# An antibody Fv against Marinomonas YfcL, change by change

We start with an antibody Fv that lies across a largely helical face of its target, the YfcL protein from Marinomonas.

Here is the starting design: VH: QVQLQQSGPRLVRPSQTLSLTCAISGDSITSERKHWSWIRQSPSRGLEWLGRTYYSSKWKNKYAVSVESRITVNPDTSRNQFTLQLNSVTPEDTALYYCARGDPGEGHRFAFEYWGQGTLVTVSS VL: QSALTQPASVSGSPGQSITISCTGTSSSIGIGKFVHWYQQHPDKAPKVLLYEASNRASGVSSRFSGSKSGNTASLTISGLQAEDQADYHCQSLINFRNIVFGGGTKLTVL

And here is the target: MTLNFSERADQLTDQLRIIEHESHDSDELFYCAYILGLLGLHSSVEGDGSLTFDQYFYNELQATISAENLTEEDRAAINTLWKKVTT

Structure prediction before any mutation:
Amino acid sequence: MTLNFSERADQLTDQLRIIEHESHDSDELFYCAYILGLLGLHSSVEGDGSLTFDQYFYNELQATISAENLTEEDRAAINTLWKKVTT
Amino acid sequence: QVQLQQSGPRLVRPSQTLSLTCAISGDSITSERKHWSWIRQSPSRGLEWLGRTYYSSKWKNKYAVSVESRITVNPDTSRNQFTLQLNSVTPEDTALYYCARGDPGEGHRFAFEYWGQGTLVTVSS
Amino acid sequence: QSALTQPASVSGSPGQSITISCTGTSSSIGIGKFVHWYQQHPDKAPKVLLYEASNRASGVSSRFSGSKSGNTASLTISGLQAEDQADYHCQSLINFRNIVFGGGTKLTVL
Repeated sequence: MTLNFSERADQLTDQLRIIEHESHDSDELFYCAYILGLLGLHSSVEGDGSLTFDQYFYNELQATISAENLTEEDRAAINTLWKKVTT
Repeated sequence: QVQLQQSGPRLVRPSQTLSLTCAISGDSITSERKHWSWIRQSPSRGLEWLGRTYYSSKWKNKYAVSVESRITVNPDTSRNQFTLQLNSVTPEDTALYYCARGDPGEGHRFAFEYWGQGTLVTVSS
Repeated sequence: QSALTQPASVSGSPGQSITISCTGTSSSIGIGKFVHWYQQHPDKAPKVLLYEASNRASGVSSRFSGSKSGNTASLTISGLQAEDQADYHCQSLINFRNIVFGGGTKLTVL
């Protein structure tokens, strides 16, 4: 069953908040906040049917990471967290 | 109640090391999800975050790029306190120094809810 | 130069509303960034007013409100009172190493 963009964004947000609540790692909390902020921005976007929300948002996430000149350590950690949340 | 009490000298000569201490009561420096920061304030630059130490499985530090070559923030778990050391000071380091506790978690996002009383440090010959 | 730009001063009369802006870039206030507001009275440490642009800290009057749009966060004080005369600072994260503050705004109540 395929969720619409807002439903999938809400689901991912809920999963990230659980990770954030349970985490004892301040660095992981930074990465949760990064993805959560971006999810909030894109949760009201309506898809045109060509991509799932996960594919659409991954592209936006990579564009943002690239534009903000994050360190390789930060990029890797953000992408690891994204994989954790989407699987 | 969480309280942060600062101590240290108020006059430091150029090229020396500025050292300040922040004693914690009402909380433990090893509380996970808390980070322990130093912030300074001057008329010319306003509030300026300098760096933090925190415990998350092990001790970690993050420092502002502007001072990273000169700064050390160390925990002292036996005394429940943390210190600032800023090497090679110049008159531009003259400021009111605060210690502060941040919480990275939901609802706080590294806002600083608890602050020390402030220590005015003058760097002058 | 501050990464977050605030007006140096703002003034208003008792009972009026005023707004203090905090402007950055997409890296400081834009996408994926959170901003906080502090009130600082003379000779005292800053005190958190708003978390995450709009969420009032415990005990903060509903006269204080906030919003964020694009790269600008706004603090609004309605029903201005003499005790609101203070310095106001915004704070955000630039990256995972830098927590940044605006230059501060002195509010004068006339």

Every structure and outcome here comes from computation, with nothing measured by experiment. Numbering runs sequentially along each chain, following no antibody scheme. Binder residues carry VH or VL, and unprefixed residues are the target's.

At the centre sits target F30, surrounded by VH R52, VH F110, VL L93 and VL F96. On one side, VH Y54 and VH K60 engage target D27, VH R33 rests against L29, and VH R109 pairs with E20. On the other, CDR-L1 covers target A33, G37 and L41.

## VH S56->A

Against the starting design, VH S56->A likely ties on binding. This CDR-H2 serine only grazes target D25 and S26, and alanine still grazes D25, so the hydroxyl seems to add little in this setting. We keep the starting design.

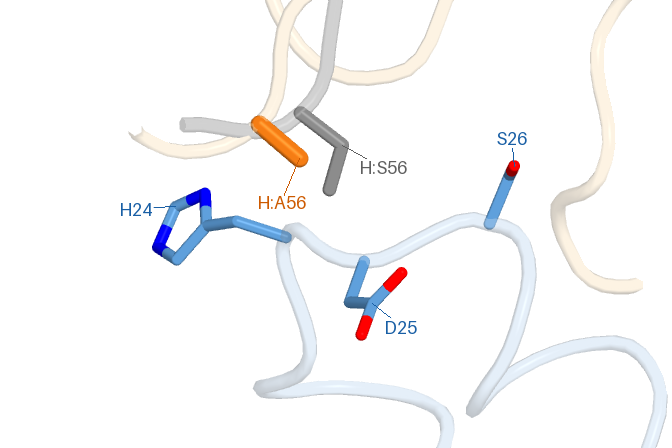
VH S56->A beside target H24, D25 and S26, with the old side chain gray, the new one orange and target residues blue. These views use one predicted model apiece and draw its polar contacts as dashes; some don't hold up in repeat predictions, and the text doesn't count them.

## VH P104->G / VL L93->F

With VH P104->G / VL L93->F installed, the Fv is predicted to be a superior binder. In CDR-H3, proline's contact with target L29 fades to a light touch. In CDR-L3, leucine sits against target F30, whereas phenylalanine only skims F30 and Y34.

The gains appear elsewhere: VH R33 meets target H24, and VL N95 meets E68. Perhaps the loops settle differently, though we cannot credit either change alone. Both carry forward.

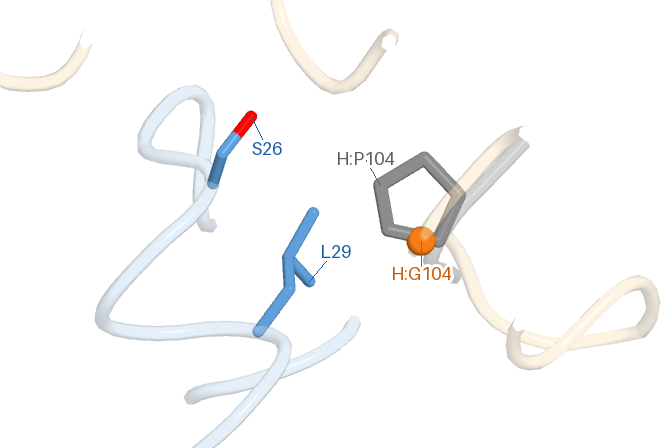
VH P104->G near target S26 and L29.

## VH E106->R / VL F96->I

As a variant of the best design so far, VH E106->R / VL F96->I is modelled as a weaker binder. Arginine removes a like-charge pairing between CDR-H3 and target E20, but gives up the hydrogen bond to H21 and finds no stable partner. In CDR-L3, isoleucine keeps target F30, Y31 and Y34 while losing L70, D74 and I78. The salt bridge from VH K60 to target E73 also goes. Either change could be responsible, and we keep neither.

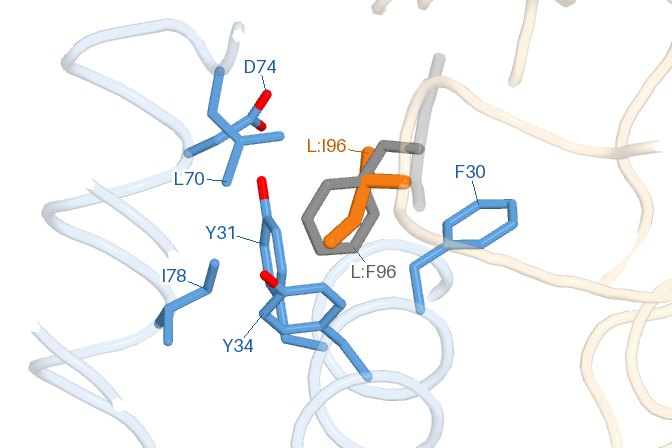
VL F96->I among target F30, Y31, Y34, L70, D74 and I78.

## VL G32->R / VL F34->Y

For VL G32->R / VL F34->Y, the computed verdict is destabilizing for binding. Both lie in CDR-L1. Where glycine brushes target G37 and G40, arginine lies against G37 and L38 and forms a salt bridge with E68. Tyrosine, meanwhile, loosens phenylalanine's contact with target A33. The new charge pair may not compensate for a poorer fit against the helix, and we set this variant aside.

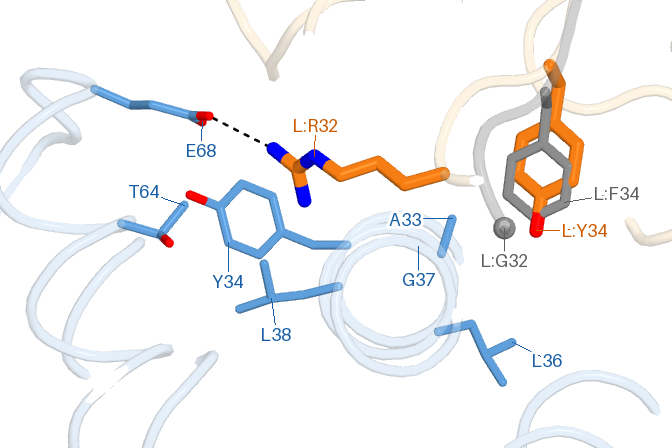
VL G32->R / VL F34->Y with target A33, L36, G37, L38 and E68.

## VH R33->S / VH Y54->Q

With VH R33->S / VH Y54->Q, the Fv is expected to bind far less tightly. Beforehand, the CDR-H1 arginine leans on target H24 and L29, while the CDR-H2 tyrosine covers S26 and D27 and hydrogen-bonds to D27. Afterwards, the complex cannot be placed reliably, so we have no new contacts to read. Losing both supports at once is a plausible cause. Neither change stays.

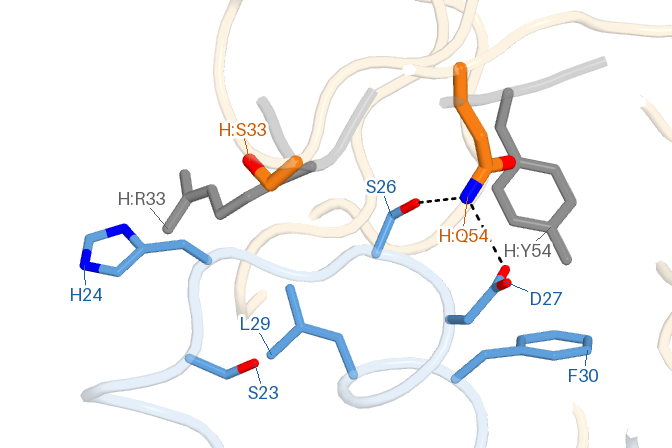
VH R33->S / VH Y54->Q with target H24, S26, D27 and L29.

## VH Y55->I / VL I94->R

Introduced into the best design so far, VH Y55->I / VL I94->R is a predicted setback. In CDR-H2, a faint contact with target S26 disappears. In CDR-L3, arginine turns a glancing contact with target E68 into a salt bridge. But VL N95 loses E68, and VH S56 no longer rests against D27, so the bridge may come at its neighbours' expense. We drop the pair.

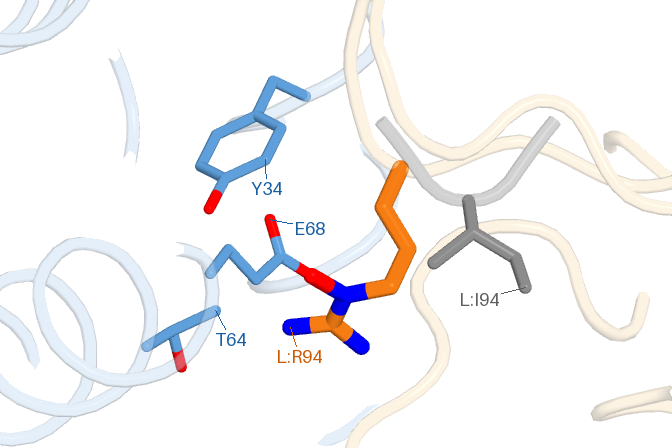
VL I94->R near target Y34, T64 and E68.

## VH H35->A

Against the best design so far, VH H35->A likely ties on binding. Histidine and alanine both contact target F30 from CDR-H1, and VH F110 picks up L29 in the variant. The imidazole ring appears dispensable, but with no advantage to alanine, histidine stays.

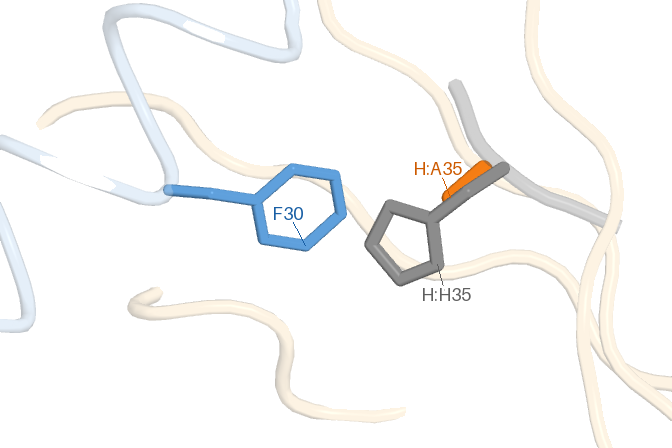
VH H35->A beside target F30.

## VH Y54->R

With VH Y54->R installed, we get a binder predicted to be inferior. Tyrosine lies over target S26 and D27 and hydrogen-bonds to D27. Arginine makes a salt bridge to D27 and reaches F30, while elsewhere VH R33 loses H24 and VL F96 loses I78.

This round isolates one change, and it suggests that a flat ring with a hydroxyl suits this end of the helix better than a flexible, complementary charge. We keep tyrosine.

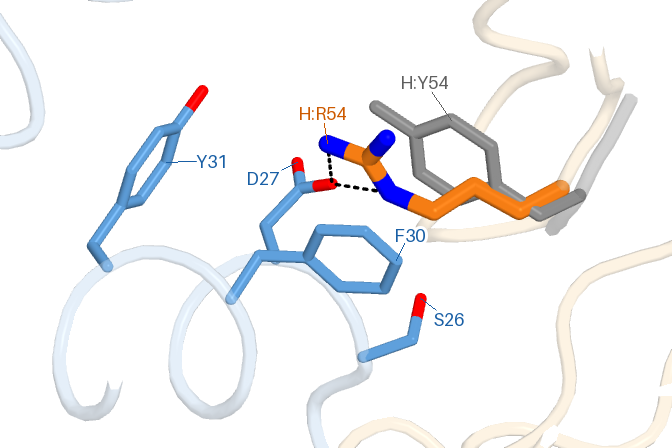
VH Y54->R with target S26, D27, F30 and Y31.

## VL I31->S / VL F96->V

The variant VL I31->S / VL F96->V is computed to be a stronger binder than the best design so far. In CDR-L1, isoleucine only skims target G37, G40 and L41. Serine hydrogen-bonds to the backbone of G40, and its own backbone bonds to that of L41. In CDR-L3, valine retains just F30 and Y31 from phenylalanine's broad patch, while VL F93 gains target A33.

A small polar residue plausibly lets the loop approach the target's main chain, although the changes are not separated. Both carry forward.

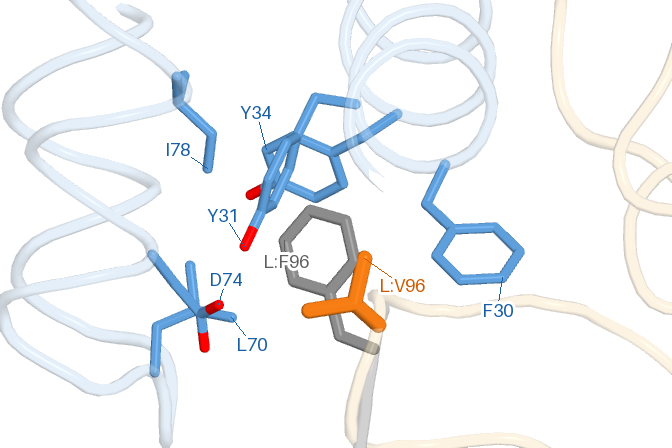
VL F96->V among target F30, Y31, Y34, L70, D74 and I78.

## VH E32->Y

For VH E32->Y, the predicted verdict is neutral for binding. The CDR-H1 glutamate touches and hydrogen-bonds to H24, in a target loop, whereas tyrosine makes no lasting contact. That hydrogen bond seems worth little, perhaps because water can satisfy the same groups. Glutamate remains.

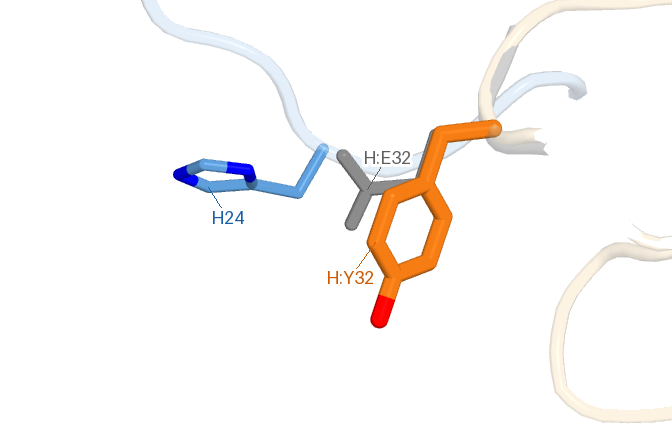
VH E32->Y beside target H24.

## VL F34->Y / VL R97->I

With VL F34->Y / VL R97->I, binding is expected to be much weaker. Tyrosine preserves the contact with target A33. In CDR-L3, isoleucine gives up arginine's hydrogen bond to the backbone of target N69 and meets F30 instead.

The whole Fv shifts: VH Y54 comes away from target F30, VH K60 from close packing with D27, and VH V65 from N69. The arginine may help set the orientation, but the tyrosine could share the blame. We keep neither.

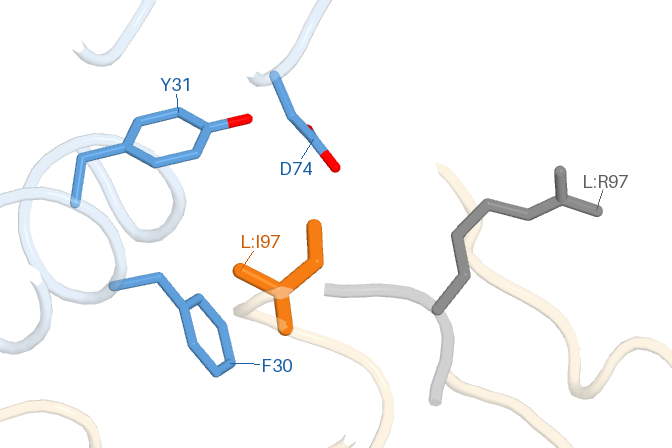
VL R97->I near target F30, Y31 and D74, with the old binder laid onto the new pose.

## VH E32->R / VL G32->L

Introduced together, VH E32->R / VL G32->L is a large setback for predicted binding. Arginine keeps glutamate's contacts with target H24. Leucine loses glycine's light contacts with L36, G37 and G40, and its neighbours suffer: VL S31 loses its backbone bond to L41, and VL F34 leaves A33. This suggests that bulk disturbs the seating of CDR-L1, though the round does not isolate it. Both changes are dropped.

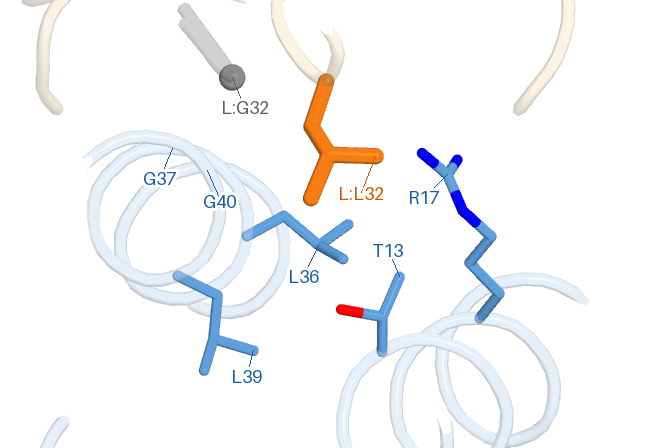
VL G32->L facing target L36, G37, L39 and G40.

## VH E32->G / VH R109->Y

Against the best design so far, VH E32->G / VH R109->Y likely comes out even. Glycine all but lets go of target H24. In CDR-H3, tyrosine replaces arginine's salt bridge to target E20 with hydrogen bonds to R17 and E20, and still contacts A33. VL E52 also gains a salt bridge to R17. It looks like a fair exchange of polar interactions, and our design stays as it is.

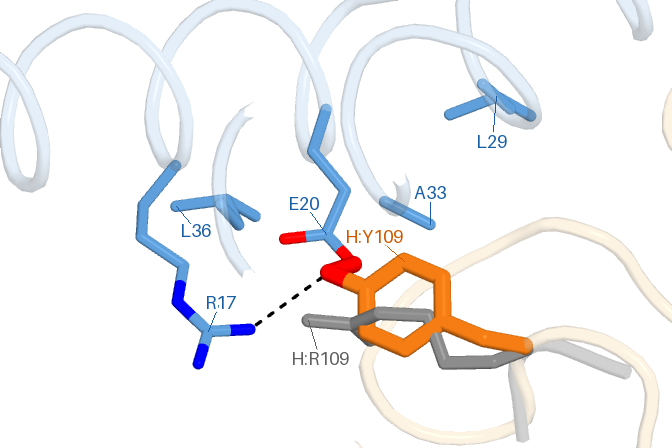
VH R109->Y with target R17, E20 and A33.

## VL V96->P

With VL V96->P installed, the Fv is modelled as an equivalent binder. Valine contacts target F30 and Y31; proline keeps Y31, and VH F110 gains L29. CDR-L3 apparently tolerates a compact ring and a constrained backbone here. We continue with valine.

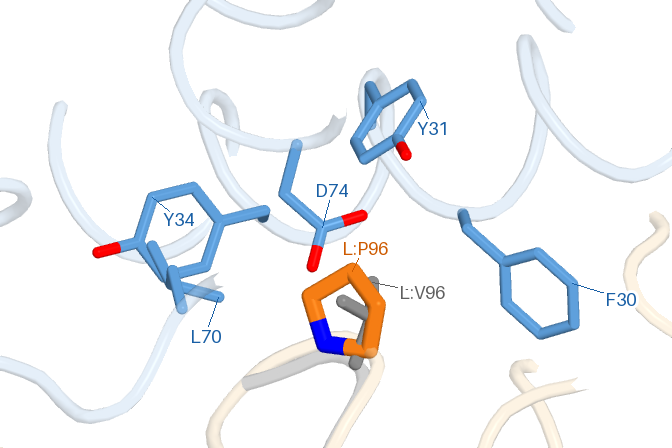
VL V96->P near target F30, Y31 and Y34.

## VH G105->P / VL F93->Y

As a variant of the best design so far, VH G105->P / VL F93->Y is predicted to be a weaker binder. Proline loses glycine's slight contact with target L29, and neighbouring VH E106 comes off E20. Tyrosine meets target A33 and Y34 just as phenylalanine does. Proline may restrict CDR-H3, or the added hydroxyl may be awkward to bury; the contacts do not settle it. Neither is kept.

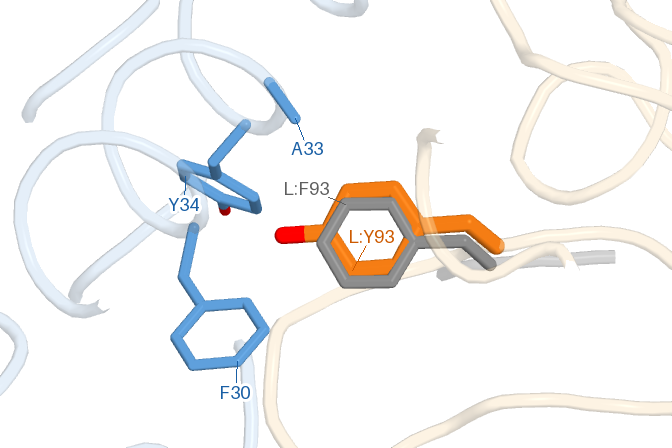
VL F93->Y with target F30, A33 and Y34.

## VH S56->K

For VH S56->K, the computed verdict is destabilizing for binding. In the current design, this serine hydrogen-bonds to target D25 and D27 and nestles against D27. Lysine forms a salt bridge with D25 but leaves D27. Even on this acidic patch, a long positive side chain seems to fit less well than a small one, which agrees with the earlier tolerance of alanine. Serine stays.

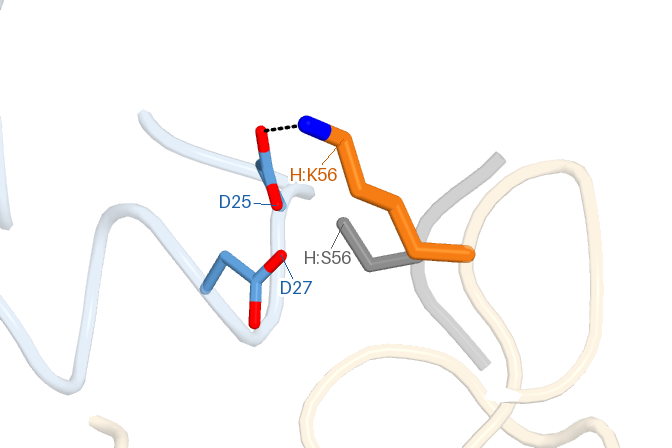
VH S56->K beside target D25 and D27.

## VH G104->W / VH F110->W

With VH G104->W / VH F110->W, the Fv is expected to bind less tightly. Where glycine grazes target L29 and F30, tryptophan spreads over E20, L29, F30 and A33 and hydrogen-bonds to E20. VH W110 keeps phenylalanine's contact with F30, while VH E106 loses E20. The richer contacts do not explain the result, though crowding within CDR-H3 is possible. We discard the pair.

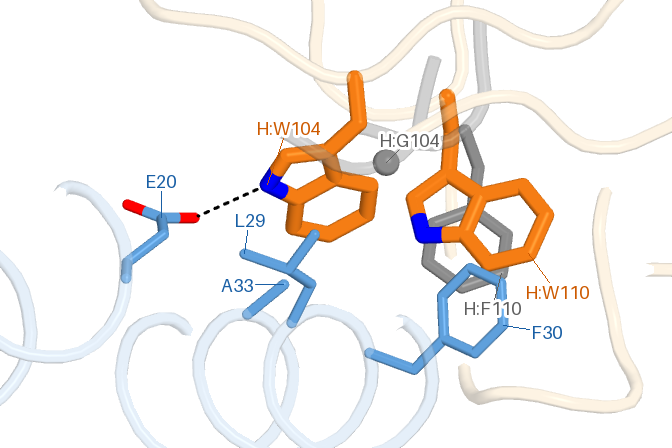
VH G104->W / VH F110->W with target E20, L29, F30 and A33.

## VH R33->K

Introduced into the best design so far, VH R33->K is a predicted improvement for binding. Both side chains are positive, and both rest against target L29, so the contacts offer no clear reason. Lysine's slimmer tip may simply be easier to accommodate. We keep it.

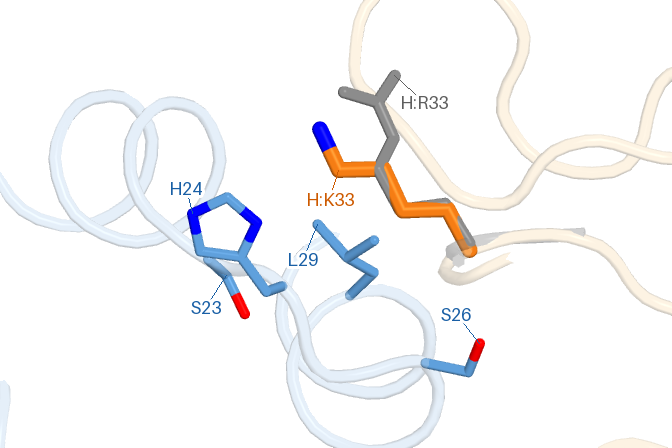
VH R33->K near target S23, H24, S26 and L29.

## The resulting design

The best design of the series carries VH R33->K / VH P104->G / VL I31->S / VL L93->F / VL F96->V. Its interface is confidently modelled, and its predicted binding is far better than that of the start.

Here is its sequence: VH: QVQLQQSGPRLVRPSQTLSLTCAISGDSITSEKKHWSWIRQSPSRGLEWLGRTYYSSKWKNKYAVSVESRITVNPDTSRNQFTLQLNSVTPEDTALYYCARGDGGEGHRFAFEYWGQGTLVTVSS VL: QSALTQPASVSGSPGQSITISCTGTSSSIGSGKFVHWYQQHPDKAPKVLLYEASNRASGVSSRFSGSKSGNTASLTISGLQAEDQADYHCQSFINVRNIVFGGGTKLTVL

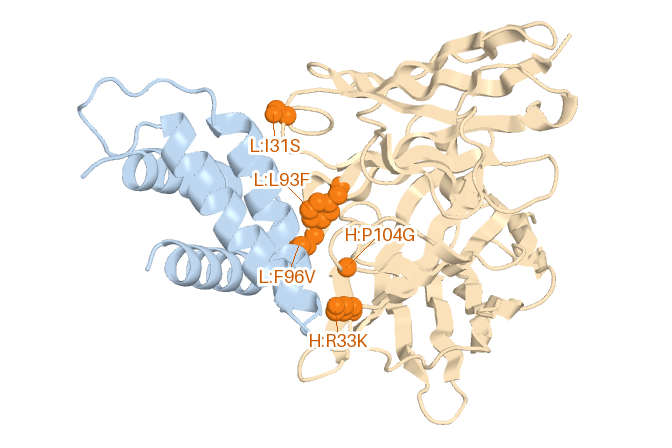
The whole final complex, with the target pale blue, the binder pale orange and side chains that differ from the start as orange spheres.

## What this target wants

The predictions favor a binder that surrounds target F30 and the helix around it. VH R52, VH Y54 and VH F110 gather at F30, while VL F34 and VL F93 lay aromatic rings over A33. A compact nonpolar residue suffices at VL 96. Against target L29, lysine is preferred to arginine at VH 33, the only gain traced to a single change.

Around target D25 and D27, they favor tyrosine at VH 54 and a small residue at VH 56, with VH K60 supplying the charge. Near target G40 and L41, the favored designs have serine at VL 31 and glycine at VL 32, and they keep VL R97 bonded to the backbone of N69. They also have glycines at VH 104 and VH 105. These VL and CDR-H3 preferences come from paired changes, so we hold them more loosely. VH 32, VH 35 and VH 109 appear to allow some freedom.

The predictions argue against adding bulk at VL 32 or VH 104, and against placing a long positive side chain wherever the target offers an acid. On this surface, a new salt bridge seems to count for less than preserving the fit of the surrounding loops.